User: The target is Peptidoglycan-binding LysM from Cellvibrio sp. PSBB006.

Target sequence: MIQFSIKPRLCVLAAKEEVCRDELEVTWAAEEARSLCLYQSGESMPLRCWENQTQGAYQFNITASTSVDFHLREEEGTQALGSEVFEVVYDQKKFRKQRRNPWSFF

Starting nanobody sequence: QVQLVQSGGGLVQAGGSLRLSCAASVRIDSFIIMGWYRQAPGKQRELVADINIFGKGSYADSGKGRFTISRDNAKNTVYLQMNRLKPEDTAVYYCHAPGADGSSNDAWGQGTQVTVSS

The predicted pose of the binder on its target:
């Protein structure tokens, strides 16, 4: 069994912000020693690999304008052992139309 | 907020032993990794040992074979048993845990001085 986490998991962009810039920390733990790598999904090169370990941590900087997926995969495997998302959402409260109650009569 | 309160430490002669304790304000059985770091004067903070959610410990080479990390989930406490202490182990020791949720900053204990005299 593997536990996999990223922190932080969420960035909320304000109206005048175009990108999230953050330091992410990945942590993982396993019941038995594993040799595996961390990937940003869609990228061919791993961000970090571990050899014969039961846990690992890795801190790195990210710049993102949309949500980014990460996964763990064994060195020779193709199947993700765990997946996490760094979510990027836009704060829409400033731009949200107000709903008018159609029953509002004088 | 996760609070980590450390105890233990102090002055000990070379070859002696100390046990450091770190009590958390929340349940520790949900943290993927908790551990101990140390920082000697003029040096960078370094990992000493950590323990994962499955109870597996991992050790830096400097303490391997002499240090043991353990946890007691009922007491929400992580321990570092340090045996056969050397003057080189003199440092401030810090307990570390990730934040209680994915958006919180990491929690650090207040630090405890360990001094090993020759």
């Amino acid at each position: 069994m593997i536990q996999f986490s990223i922190k932080p998991r969420l960035c909320v962009l304000a109206a005048k912000e175009e990108v999230c810039r953050d330091e992410l920390e990945v942590t993982w733990a396993a019941e038995e020693a594993r040799s595996l790598c961390l990937y940003q999904s869609g990228e061919s090169m791993p961000l970090r690999c571990w050899e014969n370990q039961t846990q690992g941590a890795y801190q790195f900087n990210i710049t993102a304008s949309t949500s980014v997926d990460f996964h763990l995969r064994e060195e020779e495997g193709t199947q993700a052992l765990g997946s996490e998302v760094f979510e990027v959402v836009y704060d829409q409260k400033k731009f949200r139309k107000q709903r008018r109650n159609p029953w509002s009569f004088f | 907020q996760v609070q980590l309160v450390q105890s233990g430490g102090g002055l000990v002669q070379a070859g002696g032993s100390l046990r450091l304790s770190c009590a958390a304000s929340v349940r520790i059985d949900s943290f993927i990794i908790m551990g101990w770091y140390r920082q000697a004067p003029g040096k960078q903070r370094e990992l000493v040992a950590d323990i994962n959610i499955f109870g597996k410990g991992s050790y830096a080479d400097s303490g391997k074979g002499r240090f043991t990390i353990s946890r007691d989930n009922a007491k929400n406490t992580v321990y570092l048993q340090m045996n056969r202490l050397k003057p080189e182990d003199t440092a401030v020791y810090y307990c570390h845990a990730p934040g209680a949720d994915g958006s919180s900053n990491d929690a650090w204990g207040q630090g405890t001085q360990v001094t090993v005299s020759s």

All structures and binding effects here are predictions, not measurements, and may be mistaken.

The first mutant carries F54V, G57R and S58A in CDR2, numbering each chain sequentially. Binder Phe54 rests against target Met1, Gln3, Ala29, Ala30 and Glu31, while Gly57 and Ser58 graze target Gln55. Is this a gain, a loss or neutral for binding?

Reply: A large predicted loss, with no reliable binding pose. Valine probably cannot cover the surface that the aromatic ring does, though the other substitutions may contribute.

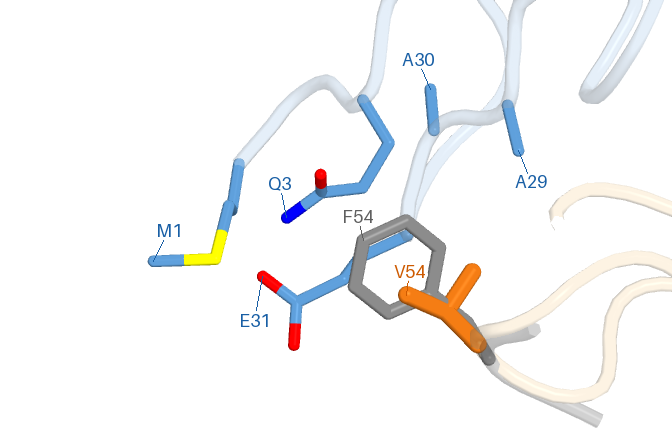
F54V overlaid on the earlier pose, with the old side chain gray, the new one orange, and target Met1, Gln3 and Ala29 to Glu31 blue. Dashes in these pictures mark polar contacts in a single prediction; a bond that most other predictions lack is treated as absent in the text.

User: Binder Ile32, in CDR1, lies across target Gln3 to Ser5 and Thr27 to Ala29. Binder Asn52 hydrogen-bonds to target Gln55 and the Ala30 and Thr54 backbones, and Gly102 skims target Lys7 to Arg9. Is I32D with N52S and G102K an improvement or a regression?

Reply: A severe predicted regression, leaving no convincing complex. Burying a charge at 32 is probably costly, and serine may not reach asparagine's partners.

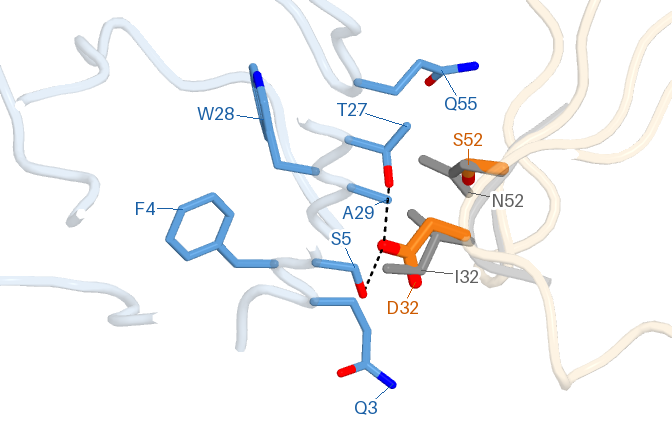
I32D and N52S among target Gln3 to Ser5, Thr27 to Ala29 and Gln55.

User: In CDR3, Pro98 and Asn105 brush target Lys7, and Ala100 has no lasting contact. In which direction do P98V, A100L and N105D push binding?

Reply: Upward in the prediction, making this the best design so far. Val98 meets target Thr27, while Leu100 touches target Gln3 and forms a backbone hydrogen bond with Ser5. Asp105 stays marginal. Binder Ile33, Phe54 and Lys56 gain contacts with target Thr27, Ile2 and Glu31, respectively. CDR3 seems to fit the target's strands better, though no single substitution can be credited.

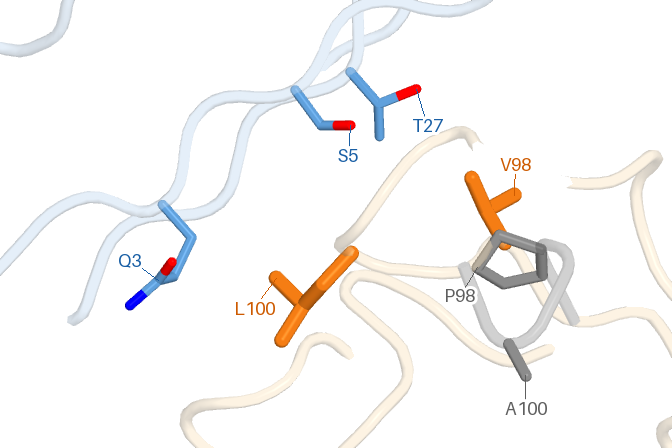
A100L and P98V beside target Gln3, Ser5 and Thr27, with the old binder overlaid on the new pose.

User: In that design, Ile32 contacts target Gln3 and Thr27 to Ala29, and Leu100 contacts target Gln3 and Ser5. Could I32Y with L100W give a tighter hold?

Reply: No, a far looser hold is predicted, with no dependable pose. Two bulky rings may overcrowd the space against the strands.

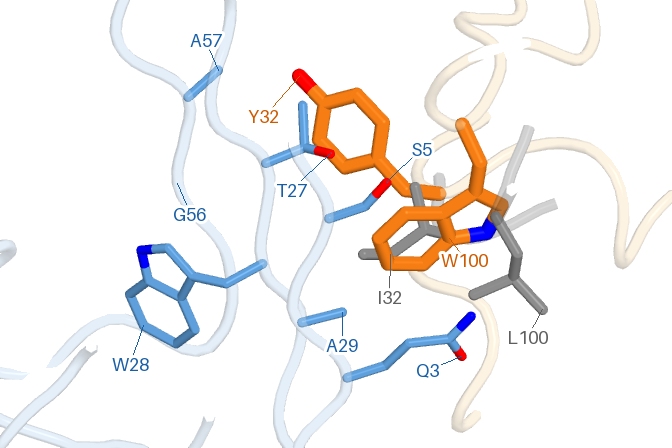
I32Y and L100W near target Gln3, Ser5 and Thr27 to Ala29.

User: Binder Ile33 touches target Thr27 and Gln55, and Phe54 covers target Met1 to Gln3 and Ala29 to Glu31. If we swap in I33Y and F54I, does the binder hold on differently?

Reply: Yes, it is expected to lose much of its hold, and its placement becomes uncertain. Tyrosine may be too large at 33, while isoleucine lacks phenylalanine's broad, flat face.

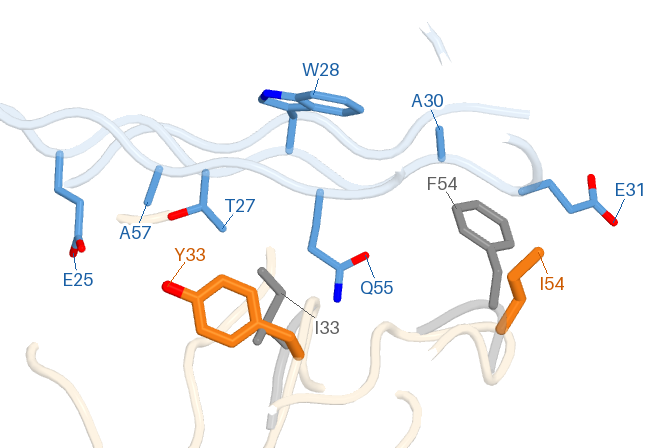
I33Y and F54I overlaid on the earlier pose, near target Thr27, Ala30, Glu31 and Gln55.

User: Binder Ile32, Phe54 and Leu100 all touch target Gln3, and the first two also meet Ala29. Label I32F with F54K and L100S as gain, loss or neutral.

Reply: A heavy predicted loss. No credible pose remains, plausibly because the hydrophobic cluster around target Gln3 is disrupted at several points.

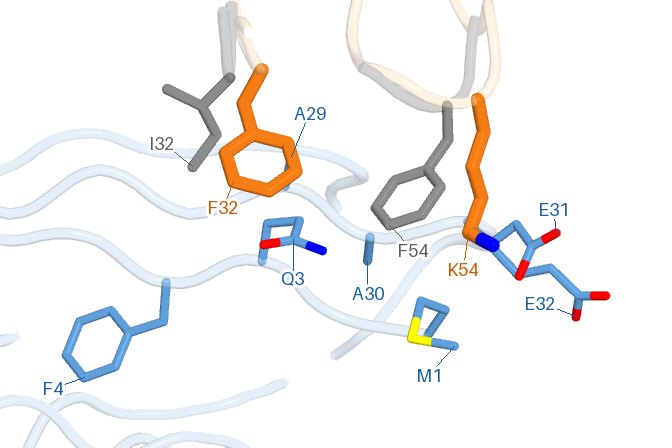
I32F and F54K overlaid on the earlier pose, near target Met1, Gln3, Phe4 and Ala29 to Glu32.

User: Binder Ile32 spans the target's strands, Gly99 grazes target Ser5, and Leu100 bonds to that serine through the backbone. Do I32H, G99T and L100N make an improvement or a regression?

Reply: A major computed regression, without a trustworthy pose. Polar groups at 32 and 100 may pay more to shed water than they recover in contacts.

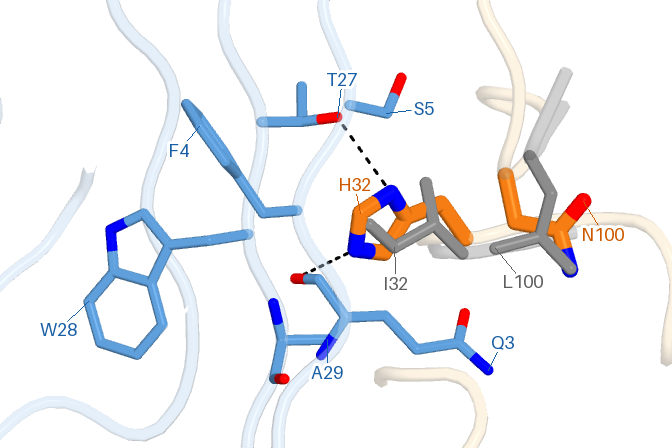
I32H and L100N with target Gln3 to Ser5 and Thr27 to Ala29.

User: With Ile32 still against target Gln3 and Thr27 to Ala29, and Leu100 against target Gln3 and Ser5, which way do I32T and L100D push binding?

Reply: Downward, by prediction. Thr32 stays against target Thr27 to Ala29 and hydrogen-bonds to Thr27, while Asp100 touches target Ser5 and forms a salt bridge with Arg9. However, both lose target Gln3, the backbone bond to Ser5 disappears, and binder Ile33 leaves target Thr27. The new polar interactions apparently do not repay those losses.

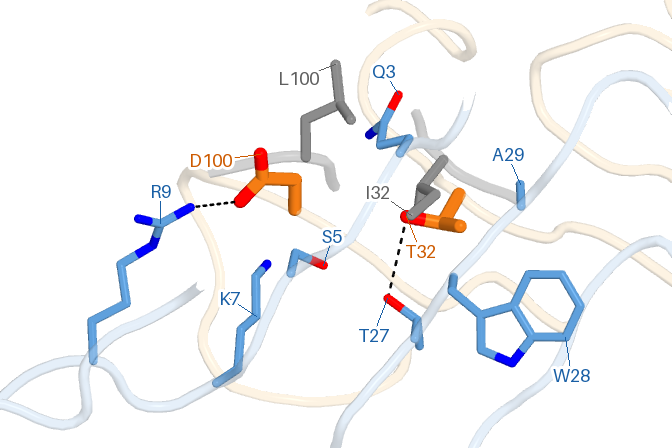
I32T and L100D with target Gln3, Ser5, Arg9 and Thr27 to Ala29.

User: Binder Gly99 skims target Ser5, and Ser104 makes a backbone hydrogen bond with target Lys7. Binder Asp106 forms a salt bridge with that lysine but sits near the like-charged target Glu25. Briefly: G99R, S104R, D106G and binding?

Reply: Little predicted effect, so these are not kept. Arg99 still only skims target Ser5, Arg104 leans on target Lys7, and Gly106 makes no stable contact. Binder Asp101 gains a backbone hydrogen bond with target Arg9. New contacts and relief of repulsion may offset the lost salt bridge.

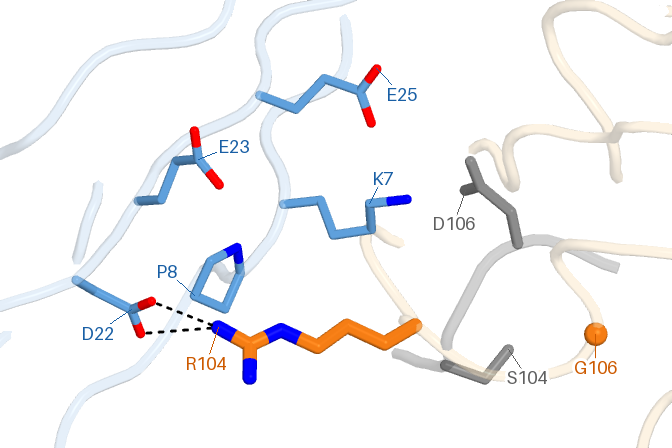
S104R and D106G near target Lys7, Pro8 and Glu25.

User: Binder Gly99 lightly touches target Ser5, and Leu100 engages target Gln3 and Ser5. Could G99P with L100I tighten the hold?

Reply: Yes, a tighter hold is predicted, and this becomes the best design so far. Pro99 remains peripheral, and Ile100 keeps the backbone bond to target Ser5 without the Gln3 contact. Binder Asn52 loses target Gln55, and Ser104 loses its bond to target Lys7. The contacts do not explain the gain; proline and a β-branched neighbor might stiffen the loop in a useful shape.

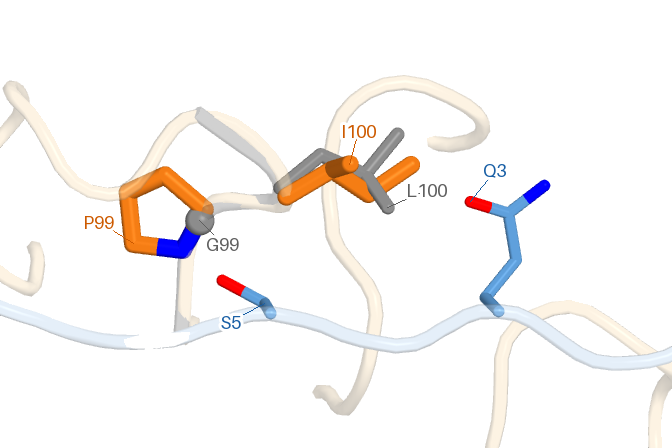
L100I and G99P beside target Gln3 and Ser5.

User: Here Ile33 touches target Thr27 and Gln55, and binder Asp101 forms a salt bridge with target Arg9. Does swapping in I33M and D101L change the hold?

Reply: Yes, the modelled hold weakens. Met33 retains only target Gln55, and Leu101 has no steady partner, although binder Asn52 regains its bond to that glutamine. Losing the salt bridge, the Thr27 contact or both probably accounts for it.

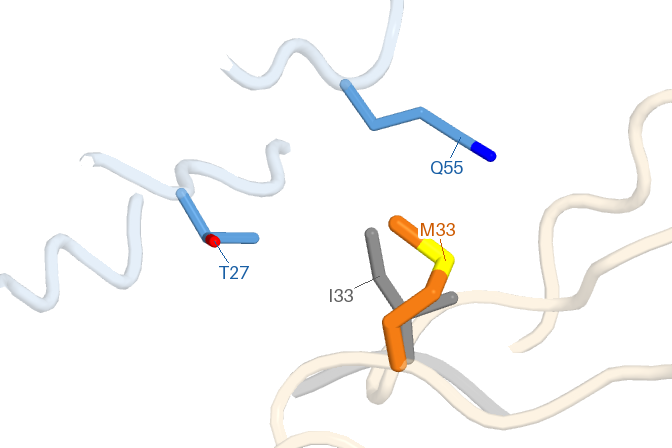
I33M with target Thr27 and Gln55.

User: Binder Ile33 spans target Thr27 and Gln55, while Phe54 covers the target's N-terminus and Ala29 to Glu31. Is I33E with F54L a gain, a loss or neutral?

Reply: A large predicted loss, with no settled pose. Glutamate puts charge into a packing site, and leucine's hydrophobicity may be no substitute for a ring.

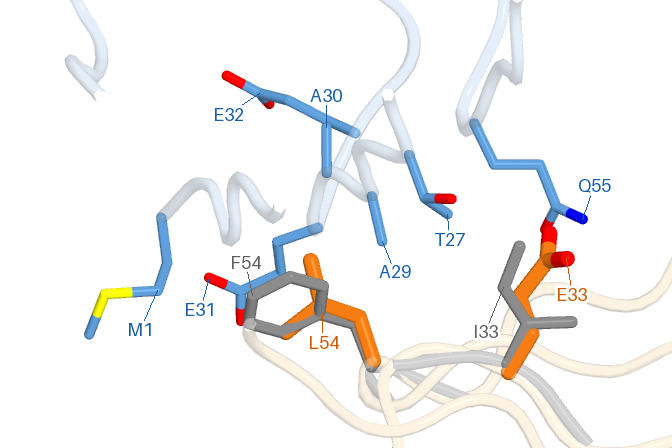
F54L and I33E overlaid on the earlier pose, near target Met1, Thr27, Ala29 to Glu32 and Gln55.

User: Binder Phe54 covers that same patch, and Gly102 runs lightly along target Ser5 to Arg9. Is F54R with G102W an improvement or a regression?

Reply: A steep predicted regression, and the binder cannot be placed reliably. Arginine may suit the ring's site poorly, and tryptophan may not fit where glycine passes close to the target.

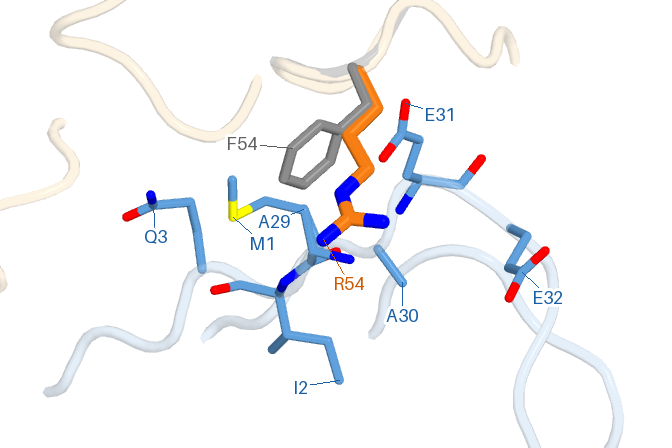
F54R overlaid on the earlier pose, beside target Met1 to Gln3 and Ala29 to Glu32.

User: Binder Ile32 sits on target Gln3 and Thr27 to Ala29, and Asp50 hydrogen-bonds to target Gln55. Where do I32Y and D50Q push binding?

Reply: Sharply downward in the prediction, with no clear pose. Both mutants containing Tyr32 fare badly, suggesting crowding, though neither isolates it.

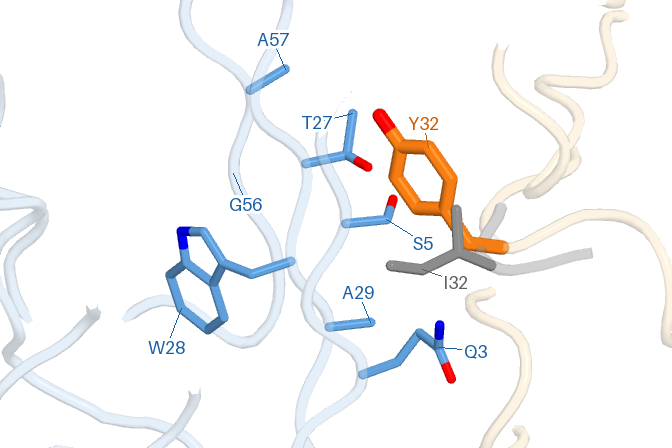
I32Y near target Gln3, Ser5 and Thr27 to Ala29.

User: Binder Ile33 meets target Thr27 and Gln55, Gly102 skirts target Ser5 to Arg9, and Asp106 pairs with target Lys7. Briefly: I33V, G102N, D106E and binding?

Reply: They greatly impair predicted binding, leaving no reliable complex. Two substitutions are conservative, which casts suspicion on losing glycine's small size and flexibility, but side-chain length at 33 or 106 could matter too.

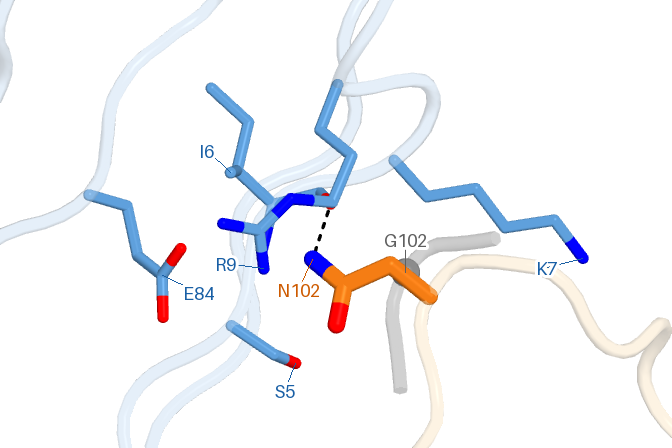
G102N with target Ser5 to Lys7, Arg9 and Glu84.

User: Binder Ile33 rests on target Thr27 and Gln55, and Asp50 hydrogen-bonds to that glutamine. Could I33Y with D50A give a tighter hold?

Reply: No, a much looser one is expected. Tyr33 keeps target Gln55 but loses Thr27, and Ala50 only grazes the glutamine. Binder Ile100 gains target Gln3, apparently too little to replace the lost hydrogen bond and packing.

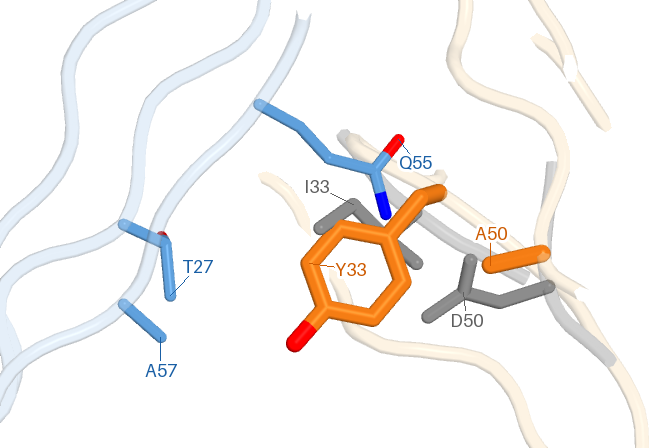
I33Y and D50A beside target Thr27, Gln55 and Ala57.

User: Binder Ile32 contacts target Gln3 and Thr27 to Ala29, while Pro99 brushes target Ser5. With I32R and P99A swapped in, is the hold any different?

Reply: Yes, the predicted hold is far weaker, with no convincing pose. A long, charged arginine probably fits poorly against the strands, and alanine may relax the loop.

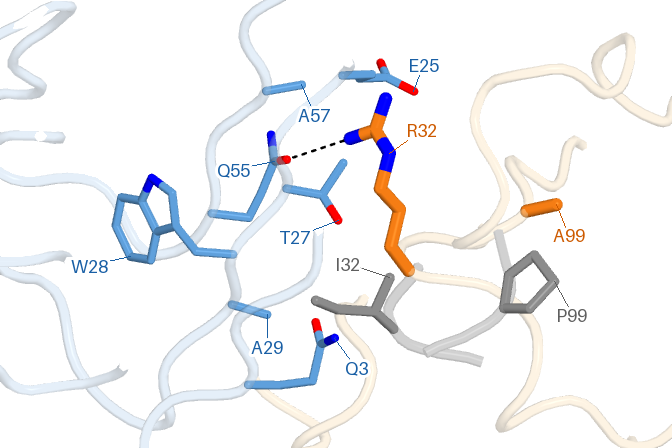
I32R and P99A with target Gln3, Glu25, Thr27 to Ala29 and Gln55.

User: Binder Gly57 has no stable contact, and Val98 now only grazes target Thr27. Label G57P with V98Q as gain, loss or neutral.

Reply: A predicted gain, and both are kept. Gln98 lies against target Thr27 and hydrogen-bonds to it, and binder Asp106 is no longer close to target Glu25. An amide suits threonine's hydroxyl, which may explain the gain. Pro57 makes no steady contact but could help shape CDR2.

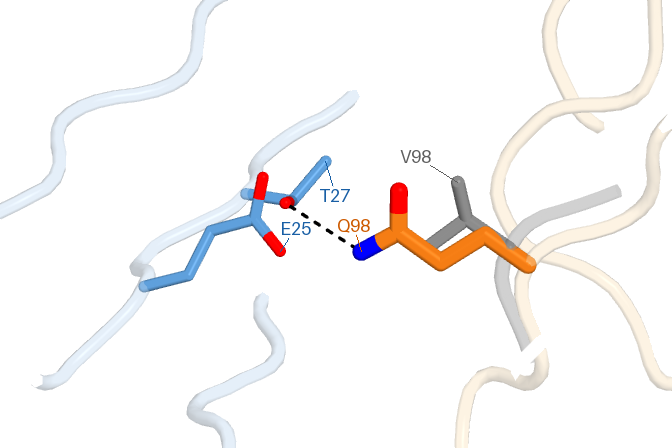
V98Q beside target Glu25 and Thr27.

User: Which design is best overall, and what does this target want from a binder?

Reply: The best carries G57P, P98Q, G99P, A100I and N105D, and is predicted to bind far better than the start.

Final sequence: QVQLVQSGGGLVQAGGSLRLSCAASVRIDSFIIMGWYRQAPGKQRELVADINIFGKPSYADSGKGRFTISRDNAKNTVYLQMNRLKPEDTAVYYCHAQPIDGSSDDAWGQGTQVTVSS

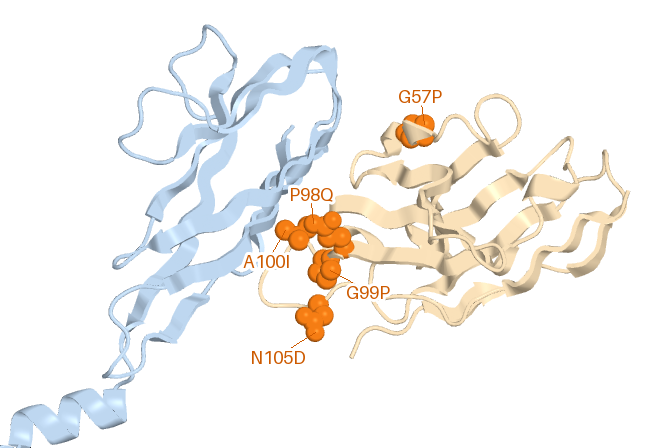
The final complex, with the target pale blue, the binder pale orange and side chains that differ from the start as orange spheres.

The predictions favor a hydrophobic center on the binder: Ile32 across target Gln3 and Thr27 to Ala29, Ile33 against target Thr27 and Gln55, and aromatic Phe54 over the target's N-terminus and Ala29 to Glu31. Around it, they favor hydrogen bonds from Asp50 to target Gln55, Asn52 to the target's Ala30 and Thr54 backbones, and Gln98 to target Thr27.

In CDR3, they favor Pro99 with an aliphatic residue at 100, backbone-bonded to target Ser5. Binder Asp101 and Asp106 pair with target Arg9 and Lys7, respectively, although the latter bridge appears replaceable.

They disfavor charged or bulky residues at 32 and 33, losing the ring at 54, replacing Asp50 and enlarging Gly102. Because every mutant combines substitutions, these preferences for individual positions remain inferences.